# Redesigning a minibinder against endoribonuclease YbeY, one variant at a time

The target is the endoribonuclease YbeY from Dehalococcoidia bacterium.

Target sequence: MPTAYIRPYQRTASGPISSITGLISIVIMPPLSLQPQKPPHPARVTVGSTVGPLPRRLRNLIRQAVLTTLAAEGVAEPVRVEVALTDDGTVRSLKARYLGIDEPTDVLSFPAGDWPGAGRSRVRDLGQVVIAKPFAERQAEAQGQPFERELVFLVVHGVLHLLGYRDEDPAGLEEMRRRGAAITDRIFGQTSPPASGKGEGGP

Starting binder sequence: MSDKELIKVLLKEAEKSPFPLVRGAEVALEIARKSGGELDELVEESYKELIKIAEKNFGEEIVEDVREFYEEYKKLKQ

The predicted pose of the binder on its target:
């Protein structure tokens, strides 16, 4: 599956998503650093949804997926990652607009761009991951996997793209698949649910 | 763009999306750090509006995200 993601200094059609009102209102506004305070956290993760409210347990799982990926990839500085869950049509439209490919896809990644608030914070805006939730639900069902596991894999995959991984050639594809699976396995292996992901009794 | 103008832009966009809302909370904290207290009235009013928008338009999780920044600001004032 081709990917929409490119490193910030490469030429790409996956440039900034202007302020889109309503649904994904993805504001591509990377802040620049201010002087560091003494922060205990390396990343700020915001999760938005236009396909209904997300239970706290899913939001926490997405945050864990982002944080685990950043840690596994050695990202030590404070960054911001924004994750949007939306419908199939929105993701398809974004793919068509920015990649020229009018077909369904499960996840797109958009690197951060300049914005009026740039320079107000030391938190580096890494970018946005946009996931087609209904598509992901159908994929999980077709593969006999819990939805939570598929969701985590897509978040991990999207963050790896924001970090510069590419899957246009066979070697890159294999590397991203192996890394994504390993990170996903760590997330679900850190709890003891035997048959499904960690989906019980969340807040 | 001035600090006040930036907050105003983010507050306007925050009605539609949690992303500019949470960015606004972060910006308000950074304004407080940089100004050394001179803009505290602006920062306090900004947090009141951000929390109101979060409670009105988004869920408890987004409200908690905004409140974390506000708590950090309050520690700065101590």
């Amino acid at each position: 599956m081709p990917t929409a993601y490119i490193r910030p200094y490469q030429r790409t059609a996956s440039g900034p998503i202007s302020s889109i009102t309503g649904l994904i209102s993805i504001v591509i506004m990377p802040p620049l650093s201010l002087q560091p305070q003494k922060p205990p956290h390396p990343a700020r993760v915001t999760v938005g949804s236009t396909v209904g409210p997300l239970p706290r347990r899913l939001r926490n799982l997405i945050r864990q997926a982002v944080l685990t990926t950043l840690a596994a990839e050695g990202v030590a500085e404070p960054v911001r990652v924004e994750v949007a869950l939306t419908d199939d049509g929105t993701v398809r439209s974004l793919k068509a607009r920015y990649l020229g490919i009018d077909e369904p896809t499960d996840v797109l990644s958009f690197p951060a761009g300049d914005w009026p608030g740039a320079g107000r914070s030391r938190v580096r805006d890494l970018g946005q991951v946009v996931i087609a939730k209904p598509f992901a639900e159908r994929q999980a069902e077709a593969q006999g996997q819990p939805f939570e596991r598929e969701l985590v894999f897509l978040v991990v995959h999207g963050v790896l793209h924001l970090l510069g991984y590419r899957d246009e050639d066979p070697a890159g594809l294999e590397e991203m698949r192996r890394r994504g699976a390993a990170i996903t396995d760590r997330i679900f292996g850190q709890t003891s649910p035997p048959a499904s992901g960690k989906g019980e009794g969340g807040p | 763009m001035s600090d006040k103008e930036l907050i105003k832009v983010l507050l306007k966009e925050a009605e539609k999306s949690p992303f500019p809302l949470v960015r606004g909370a972060e910006v308000a904290l950074e304004i407080a750090r940089k100004s050394g207290g001179e803009l505290d009235e602006l920062v306090e009013e900004s947090y009141k509006e951000l929390i109101k928008i979060a409670e009105k338009n988004f869920g408890e999780e987004i409200v908690e995200d905004v409140r974390e920044f506000y708590e950090e600001y309050k520690k700065l004032k101590q």

Structures and outcomes alike are computed, not measured: each effect comes from comparing how a structure prediction model rates the interface before and after the change.

## 1. Glutamate 26 to lysine, glutamate 30 to leucine

Both mutations are in helix 2 of the binder. Glu26 forms a salt bridge with target Arg80, hydrogen-bonds to Ser121 and rests against Val123. Glu30 lies against target Arg120 and Ser121.

Predicted affinity: down, by a wide margin. The starting design remains the best design so far. The variant's predicted pose is too uncertain to read new contacts from. A likely factor is charge, since lysine 26 would bring a positive group towards Arg80.

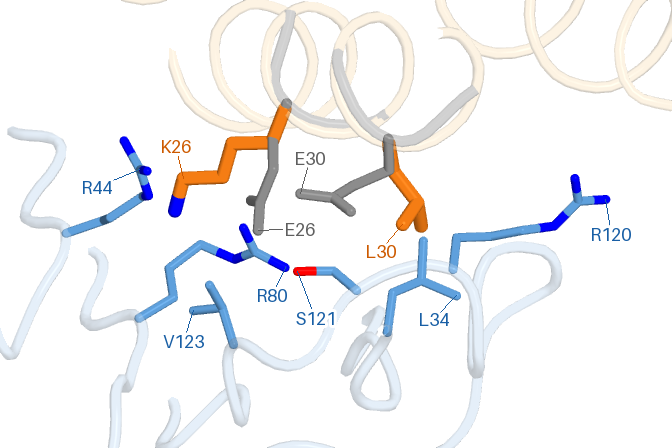
Glutamate 26 to lysine and glutamate 30 to leucine, laid onto the earlier pose near target Arg44, Arg80, Arg120, Ser121 and Val123, with old side chains gray, new ones orange and target residues blue. Only one of the repeated predictions is pictured each time, with dashes for its possible hydrogen bonds; some don't hold up in repeat predictions, and the text doesn't count them.

## 2. Glutamate 61 to asparagine, phenylalanine 69 to leucine

Both positions are in helix 4. Glu61 sits against target Arg59, and Phe69 against target Arg44.

This is probably a much better binder, going by the prediction, and both mutations are carried forward. The Asn61 side chain now hydrogen-bonds to the backbone of target Leu54 while staying against Arg59, and Leu69 keeps the contact with Arg44. The pose also shifts, and the binder's Asp65 gains a salt bridge with Arg59. The new polar contacts may help, but the two mutations were not tested apart.

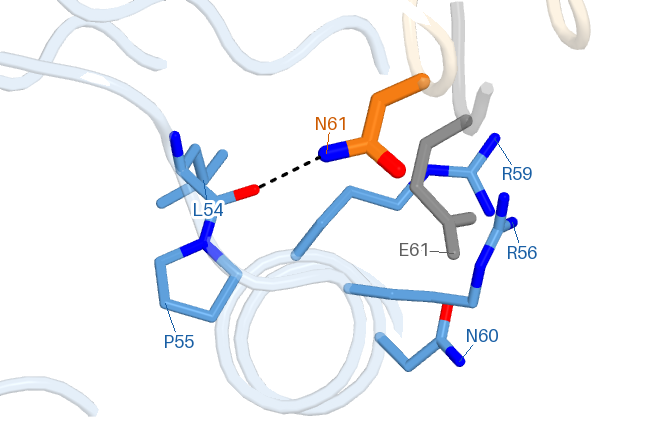
Close-up of glutamate 61 to asparagine, with target Leu54, Arg56 and Arg59 among the residues drawn.

## 3. Valine 27 to alanine, aspartate 65 to glutamate

Val27, in helix 2, lies against target Trp115. Asp65, in helix 4, holds the salt bridge with target Arg59.

Introducing these two mutations into the binder is predicted to decrease its affinity for the target sharply, so the best design so far stays as it was. No dependable pose comes out, so the new contacts are unknown. Alanine is smaller and would probably cover Trp115 less well. Glutamate keeps the negative charge, so charge alone gives no reason to blame position 65.

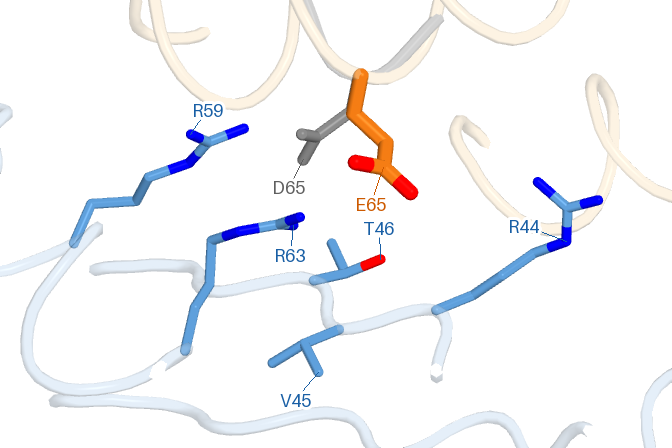
Close-up of aspartate 65 to glutamate, laid onto the earlier pose near target Arg44, Arg59 and Arg63.

## 4. Serine 17 to leucine, glutamate 26 to tyrosine

Ser17 is in a loop and has no steady contact with the target. Glu26 currently hydrogen-bonds to target Ser121 and lies against Arg44, Ser121 and Val123.

Predicted affinity: down, and strongly; neither mutation is kept. The pose is again unreliable. Tyrosine lacks glutamate's negative charge, which probably matters beside target arginines, though the leucine at 17 could also contribute.

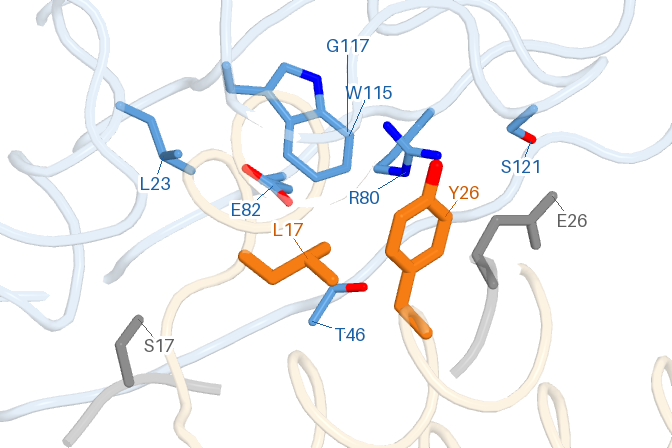
Serine 17 to leucine and glutamate 26 to tyrosine, laid onto the earlier pose, with target Arg80, Trp115 and Ser121 among the residues drawn.

## 5. Aspartate 3 to threonine, arginine 23 to glutamine

Asp3, in helix 1, forms a salt bridge with target Arg120. Arg23, in helix 2, forms salt bridges with target Glu82 and Asp125 and lies against Trp115 and Arg80, despite sharing Arg80's charge.

This is probably a much worse binder, on the model's evidence, and the best design so far is unchanged. The model settles on no clear pose. Both replacements are neutral, so neither could keep its salt bridges, which is the likeliest explanation.

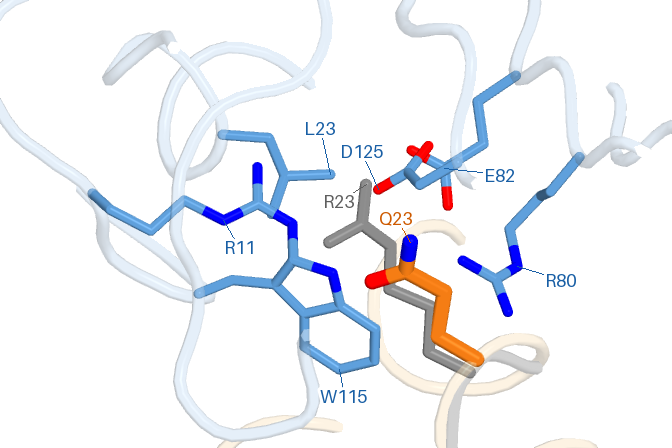
Close-up of arginine 23 to glutamine, laid onto the earlier pose, with target Arg80, Glu82, Trp115 and Asp125 among the residues drawn.

## 6. Aspartate 3 to glutamate, serine 17 to threonine

Asp3 is the salt-bridge partner of target Arg120, and Ser17 still has no steady contact.

Introducing this pair into the binder is predicted to decrease its affinity for the target by a large amount, and neither mutation is adopted. With no trustworthy pose, there are no new contacts to describe. Both changes are chemically mild, and the known contacts don't explain so large a drop.

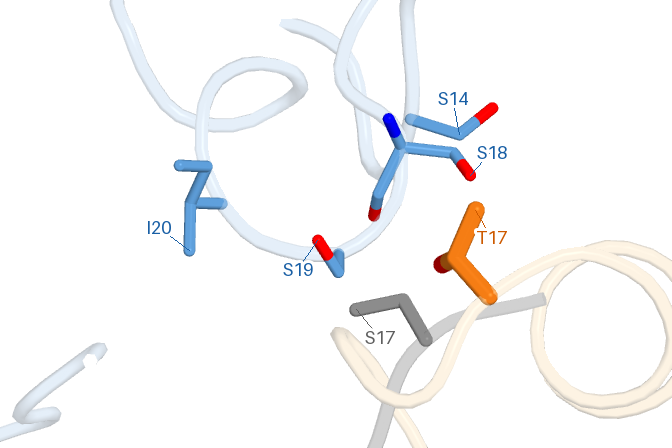
Close-up of serine 17 to threonine, laid onto the earlier pose near target Ser14, Ser18, Ser19 and Ile20.

## 7. Lysine 34 to glutamate, isoleucine 62 to glutamine, lysine 75 to glutamate

Lys34, in helix 2, makes only marginal contact with target Arg120. Ile62, in helix 4, just grazes target Thr46 and Val47. Lys75, also in helix 4, has no steady contact.

Predicted affinity: up, plainly; all three mutations are carried forward. Glu34 now forms a salt bridge with Arg120, and the Gln62 side chain hydrogen-bonds to the backbone of Val47. Glu75 still touches nothing steadily. Elsewhere, the binder's Val27 reaches Arg120 and its Glu68 forms a salt bridge with Arg59, while Met1 loses a backbone hydrogen bond to Arg120. Swapping a like charge for an opposite one beside Arg120 probably helps, but the three shares can't be separated.

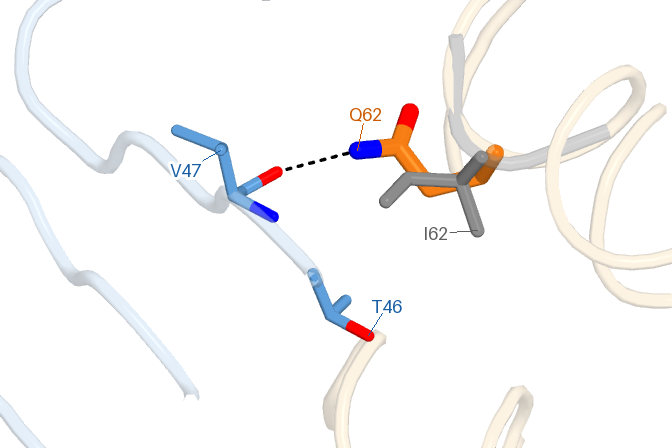
Close-up of isoleucine 62 to glutamine beside target Thr46 and Val47.

## 8. Leucine 29 to alanine, glutamate 72 to lysine

Leu29, in helix 2, has a slight contact with target Arg44. Glu72, in helix 4, forms a salt bridge with the same arginine.

This is probably a far worse binder, if the prediction holds, and the best design so far stands. The pose can't be relied on. Lysine 72 would set positive against positive at Arg44, a plausible cause, though the loss of Leu29 is mixed in.

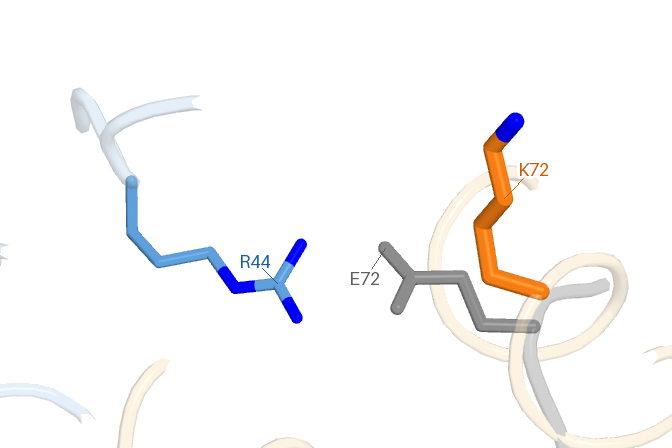
Close-up of glutamate 72 to lysine, laid onto the earlier pose beside target Arg44.

## 9. Proline 18 to asparagine, glutamate 30 to aspartate

Pro18, at the start of helix 2, lightly touches target Thr46 and Gly48. Glu30 now forms a salt bridge with target Arg122 and lies against it and Ser121.

Introducing these mutations into the binder is predicted to decrease its affinity for the target heavily, so neither is kept. No firm pose emerges. Aspartate has the same charge but is shorter, and may not reach Arg122 as well.

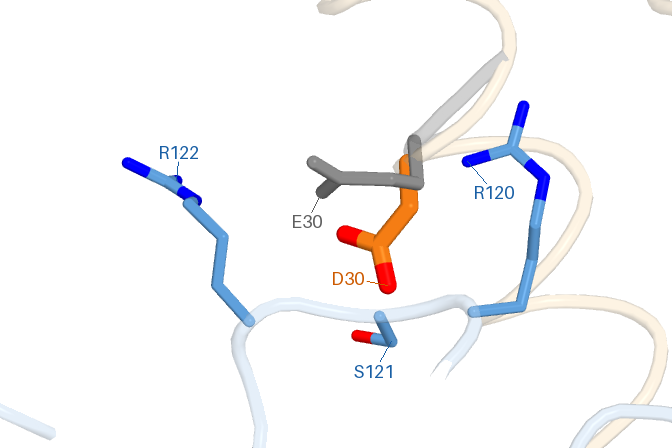
Close-up of glutamate 30 to aspartate, laid onto the earlier pose near target Arg120, Ser121 and Arg122.

## 10. Phenylalanine 19 to arginine, arginine 23 to histidine

Phe19, in helix 2, lies against target Thr46, Glu82, Val83 and Ala84. Arg23 has its salt bridge with Glu82 and rests against Arg80 and Trp115.

Predicted affinity: down, again by a wide margin, with nothing carried forward. The new contacts can't be read with confidence. Arginine is a poor substitute for an aromatic ring beside Val83 and Ala84, which may account for part of the loss.

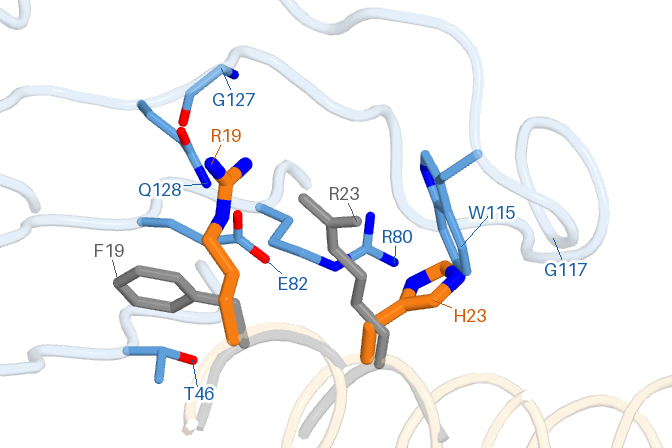
Phenylalanine 19 to arginine and arginine 23 to histidine, laid onto the earlier pose, with target Thr46, Arg80, Glu82 and Trp115 among the residues drawn.

## 11. Phenylalanine 19 to arginine, glutamate 26 to glutamine

Phe19 has the same neighbors as in the previous variant. Glu26 forms a salt bridge with target Arg80, hydrogen-bonds to Ser121 and lies against Ser121 and Val123.

This is probably a much weaker binder, as modelled, and the best design so far is unchanged. The pose is unclear once more. Glutamine is close to glutamate in size but uncharged, so the salt bridge with Arg80 would go, alongside the loss of the aromatic ring.

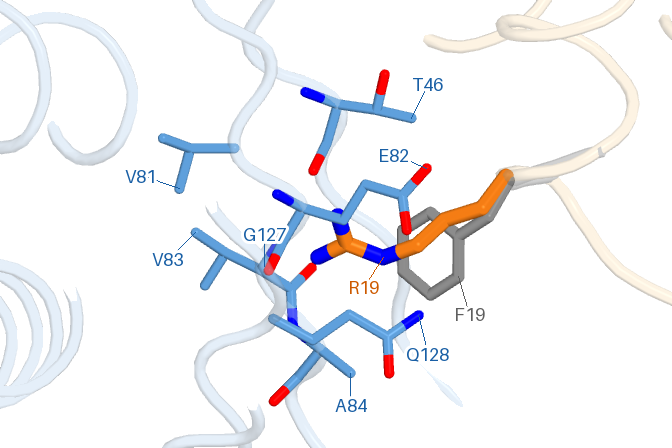
Close-up of phenylalanine 19 to arginine, laid onto the earlier pose, with target Thr46, Glu82, Val83 and Ala84 among the residues drawn.

## 12. Valine 27 to alanine, asparagine 61 to aspartate

Val27 lies against target Trp115 and Arg120. The Asn61 side chain hydrogen-bonds to the backbone of target Leu54 and sits against Arg59.

Introducing both mutations into the binder is predicted to decrease its affinity for the target greatly, and neither is adopted. This time the contacts are readable. Ala27 has no steady contact, while Asp61 gains salt bridges with Arg56 and Arg59. The pose shifts, and the binder's Leu6, Val9 and Glu26 lose contacts with Arg120, Pro116 and Val123 respectively. The added salt bridges apparently don't make up for the lost nonpolar cover.

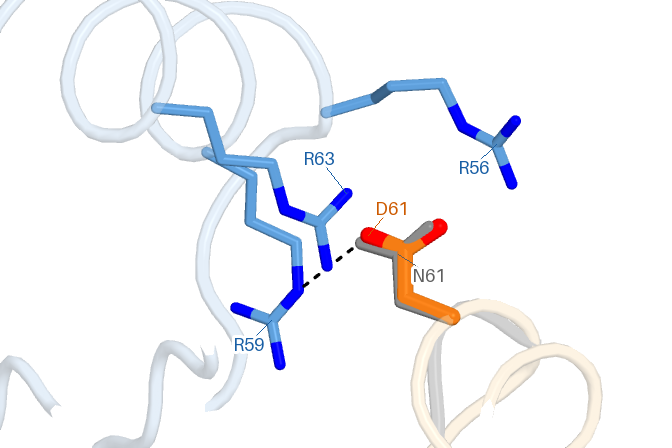
Close-up of asparagine 61 to aspartate, with the old binder laid onto the new pose, near target Arg56, Arg59 and Arg63.

## 13. Arginine 23 to asparagine, glutamate 30 to aspartate

Arg23 pairs with target Glu82 and lies against Arg80 and Trp115. Glu30 pairs with target Arg122 and touches Ser121.

Predicted affinity: down, by a large step, so both original residues stay. The model offers no secure pose. Asparagine is short and neutral, so it could not replace arginine's salt bridge with Glu82.

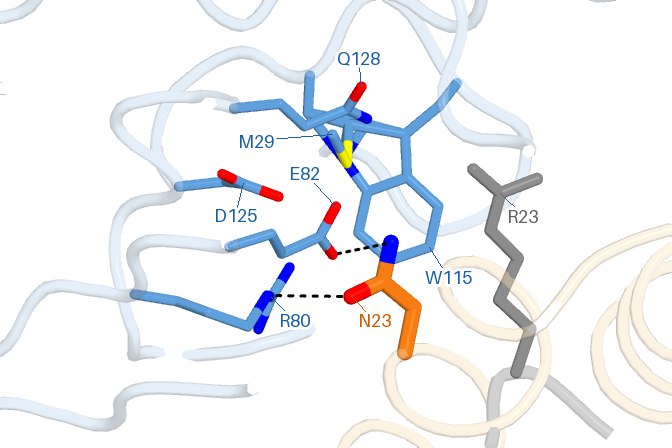
Close-up of arginine 23 to asparagine, with target Arg80, Glu82, Trp115 and Asp125 among the residues drawn.

## 14. Glutamate 68 to aspartate, leucine 69 to lysine

Both are in helix 4. Glu68 forms a salt bridge with target Arg59, and Leu69 lies against target Arg44.

This is probably a much worse binder, by the model's estimate, and the best design so far holds. The new contacts remain uncertain. Lysine 69 would add positive charge near Arg44, a likely problem, though the shorter aspartate at 68 may also play a part.

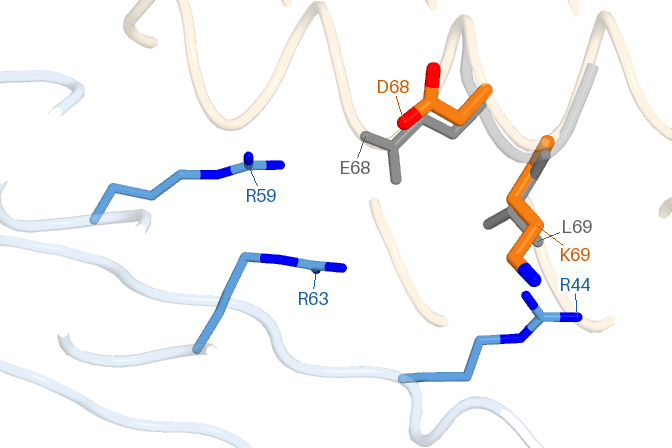
Glutamate 68 to aspartate and leucine 69 to lysine, laid onto the earlier pose near target Arg44, Arg59 and Arg63.

## 15. Valine 9 to leucine, proline 20 to glutamine

Val9, in helix 1, lies against target Pro116. Pro20, in helix 2, has no steady contact with the target.

Introducing the pair into the binder is predicted to increase its affinity for the target, clearly though not dramatically, and both mutations are carried forward. Leu9 keeps the contact with Pro116, and Gln20 still has none. The binder's Phe19 gains contact with Val47, while Glu26 no longer lies against Ser121. Leucine's larger nonpolar side chain may cover Pro116 better, but the contacts don't settle which mutation matters.

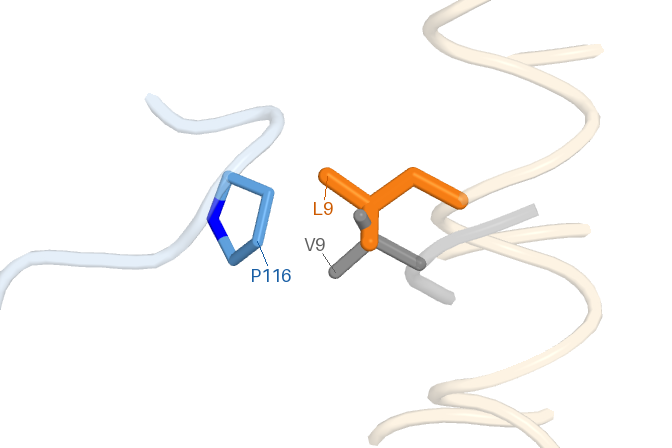
Close-up of valine 9 to leucine beside target Pro116.

## 16. Phenylalanine 19 to arginine, glutamate 30 to isoleucine

Phe19 now lies against target Thr46, Val47, Gly48, Glu82, Val83 and Ala84. Glu30 forms a salt bridge with target Arg122 and touches Ser121.

Predicted affinity: down, very markedly, and neither mutation is kept. The pose is not dependable. Together the mutations would remove an aromatic ring from a largely nonpolar patch and a negative charge from beside Arg122, either of which could hurt.

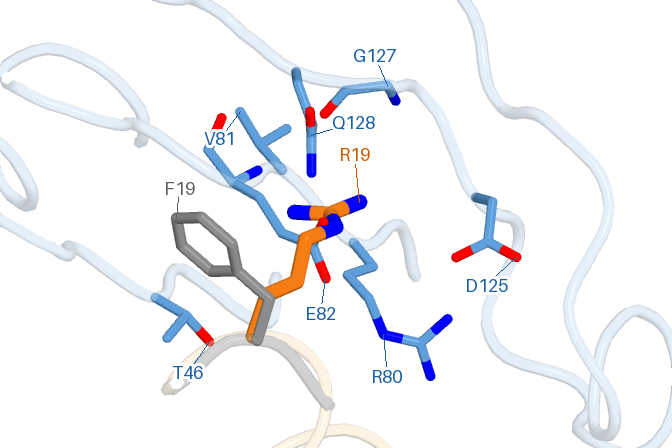
Close-up of phenylalanine 19 to arginine, laid onto the earlier pose, with target Thr46, Arg80, Glu82 and Asp125 among the residues drawn.

## The best design overall

The best design is the variant with leucine 9 and glutamine 20, which also carries Glu34, Asn61, Gln62, Leu69 and Glu75. It is predicted to bind far better than the starting design.

Final binder sequence: MSDKELIKLLLKEAEKSPFQLVRGAEVALEIARESGGELDELVEESYKELIKIAEKNFGENQVEDVRELYEEYKELKQ

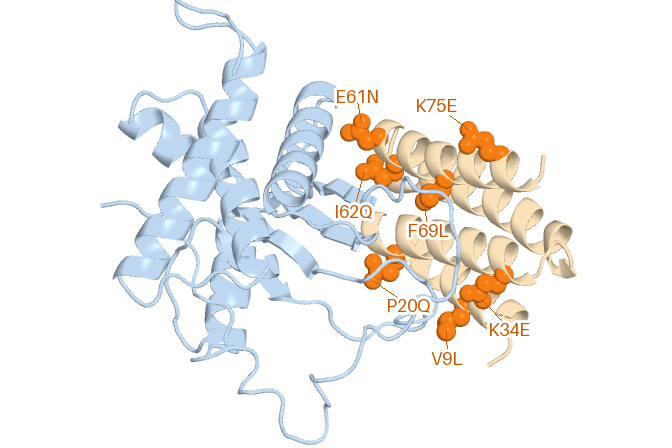
The whole final complex, with the target pale blue, the binder pale orange and the side chains that differ from the start shown as orange spheres.

## What this target wants from a binder

The predictions favor negative side chains facing the target's many arginines. In the final design, Asp3 and Glu34 pair with Arg120, Glu26 with Arg80, Glu30 with Arg122, Glu64 with Arg56, Asp65 and Glu68 with Arg59, and Glu72 with Arg44. Every replacement tried at 3, 26, 30, 65, 68 and 72 belonged to a much worse variant, including swaps between aspartate and glutamate. Each came with a second mutation, so no single position is proven essential.

Arg23 is the useful exception, a positive side chain that pairs with target Glu82. Glutamine, histidine and asparagine there all coincided with large predicted losses.

Nonpolar side chains suit the rest: an aromatic at 19 against Thr46 to Gly48 and Glu82 to Ala84, valine at 27 against Trp115, and leucines at 6, 9 and 10 around Trp115 to Gly117. At 69, leucine sits well in the best design, while lysine appeared in a much worse one. At 61, asparagine seems preferable to aspartate, though that comparison also included the change at 27.

What to avoid, on these predictions, is adding positive charge near Arg44 or Arg80, trimming Val27, or putting arginine in place of Phe19. More salt bridges alone are no guarantee of a better design if nonpolar contacts are lost along the way.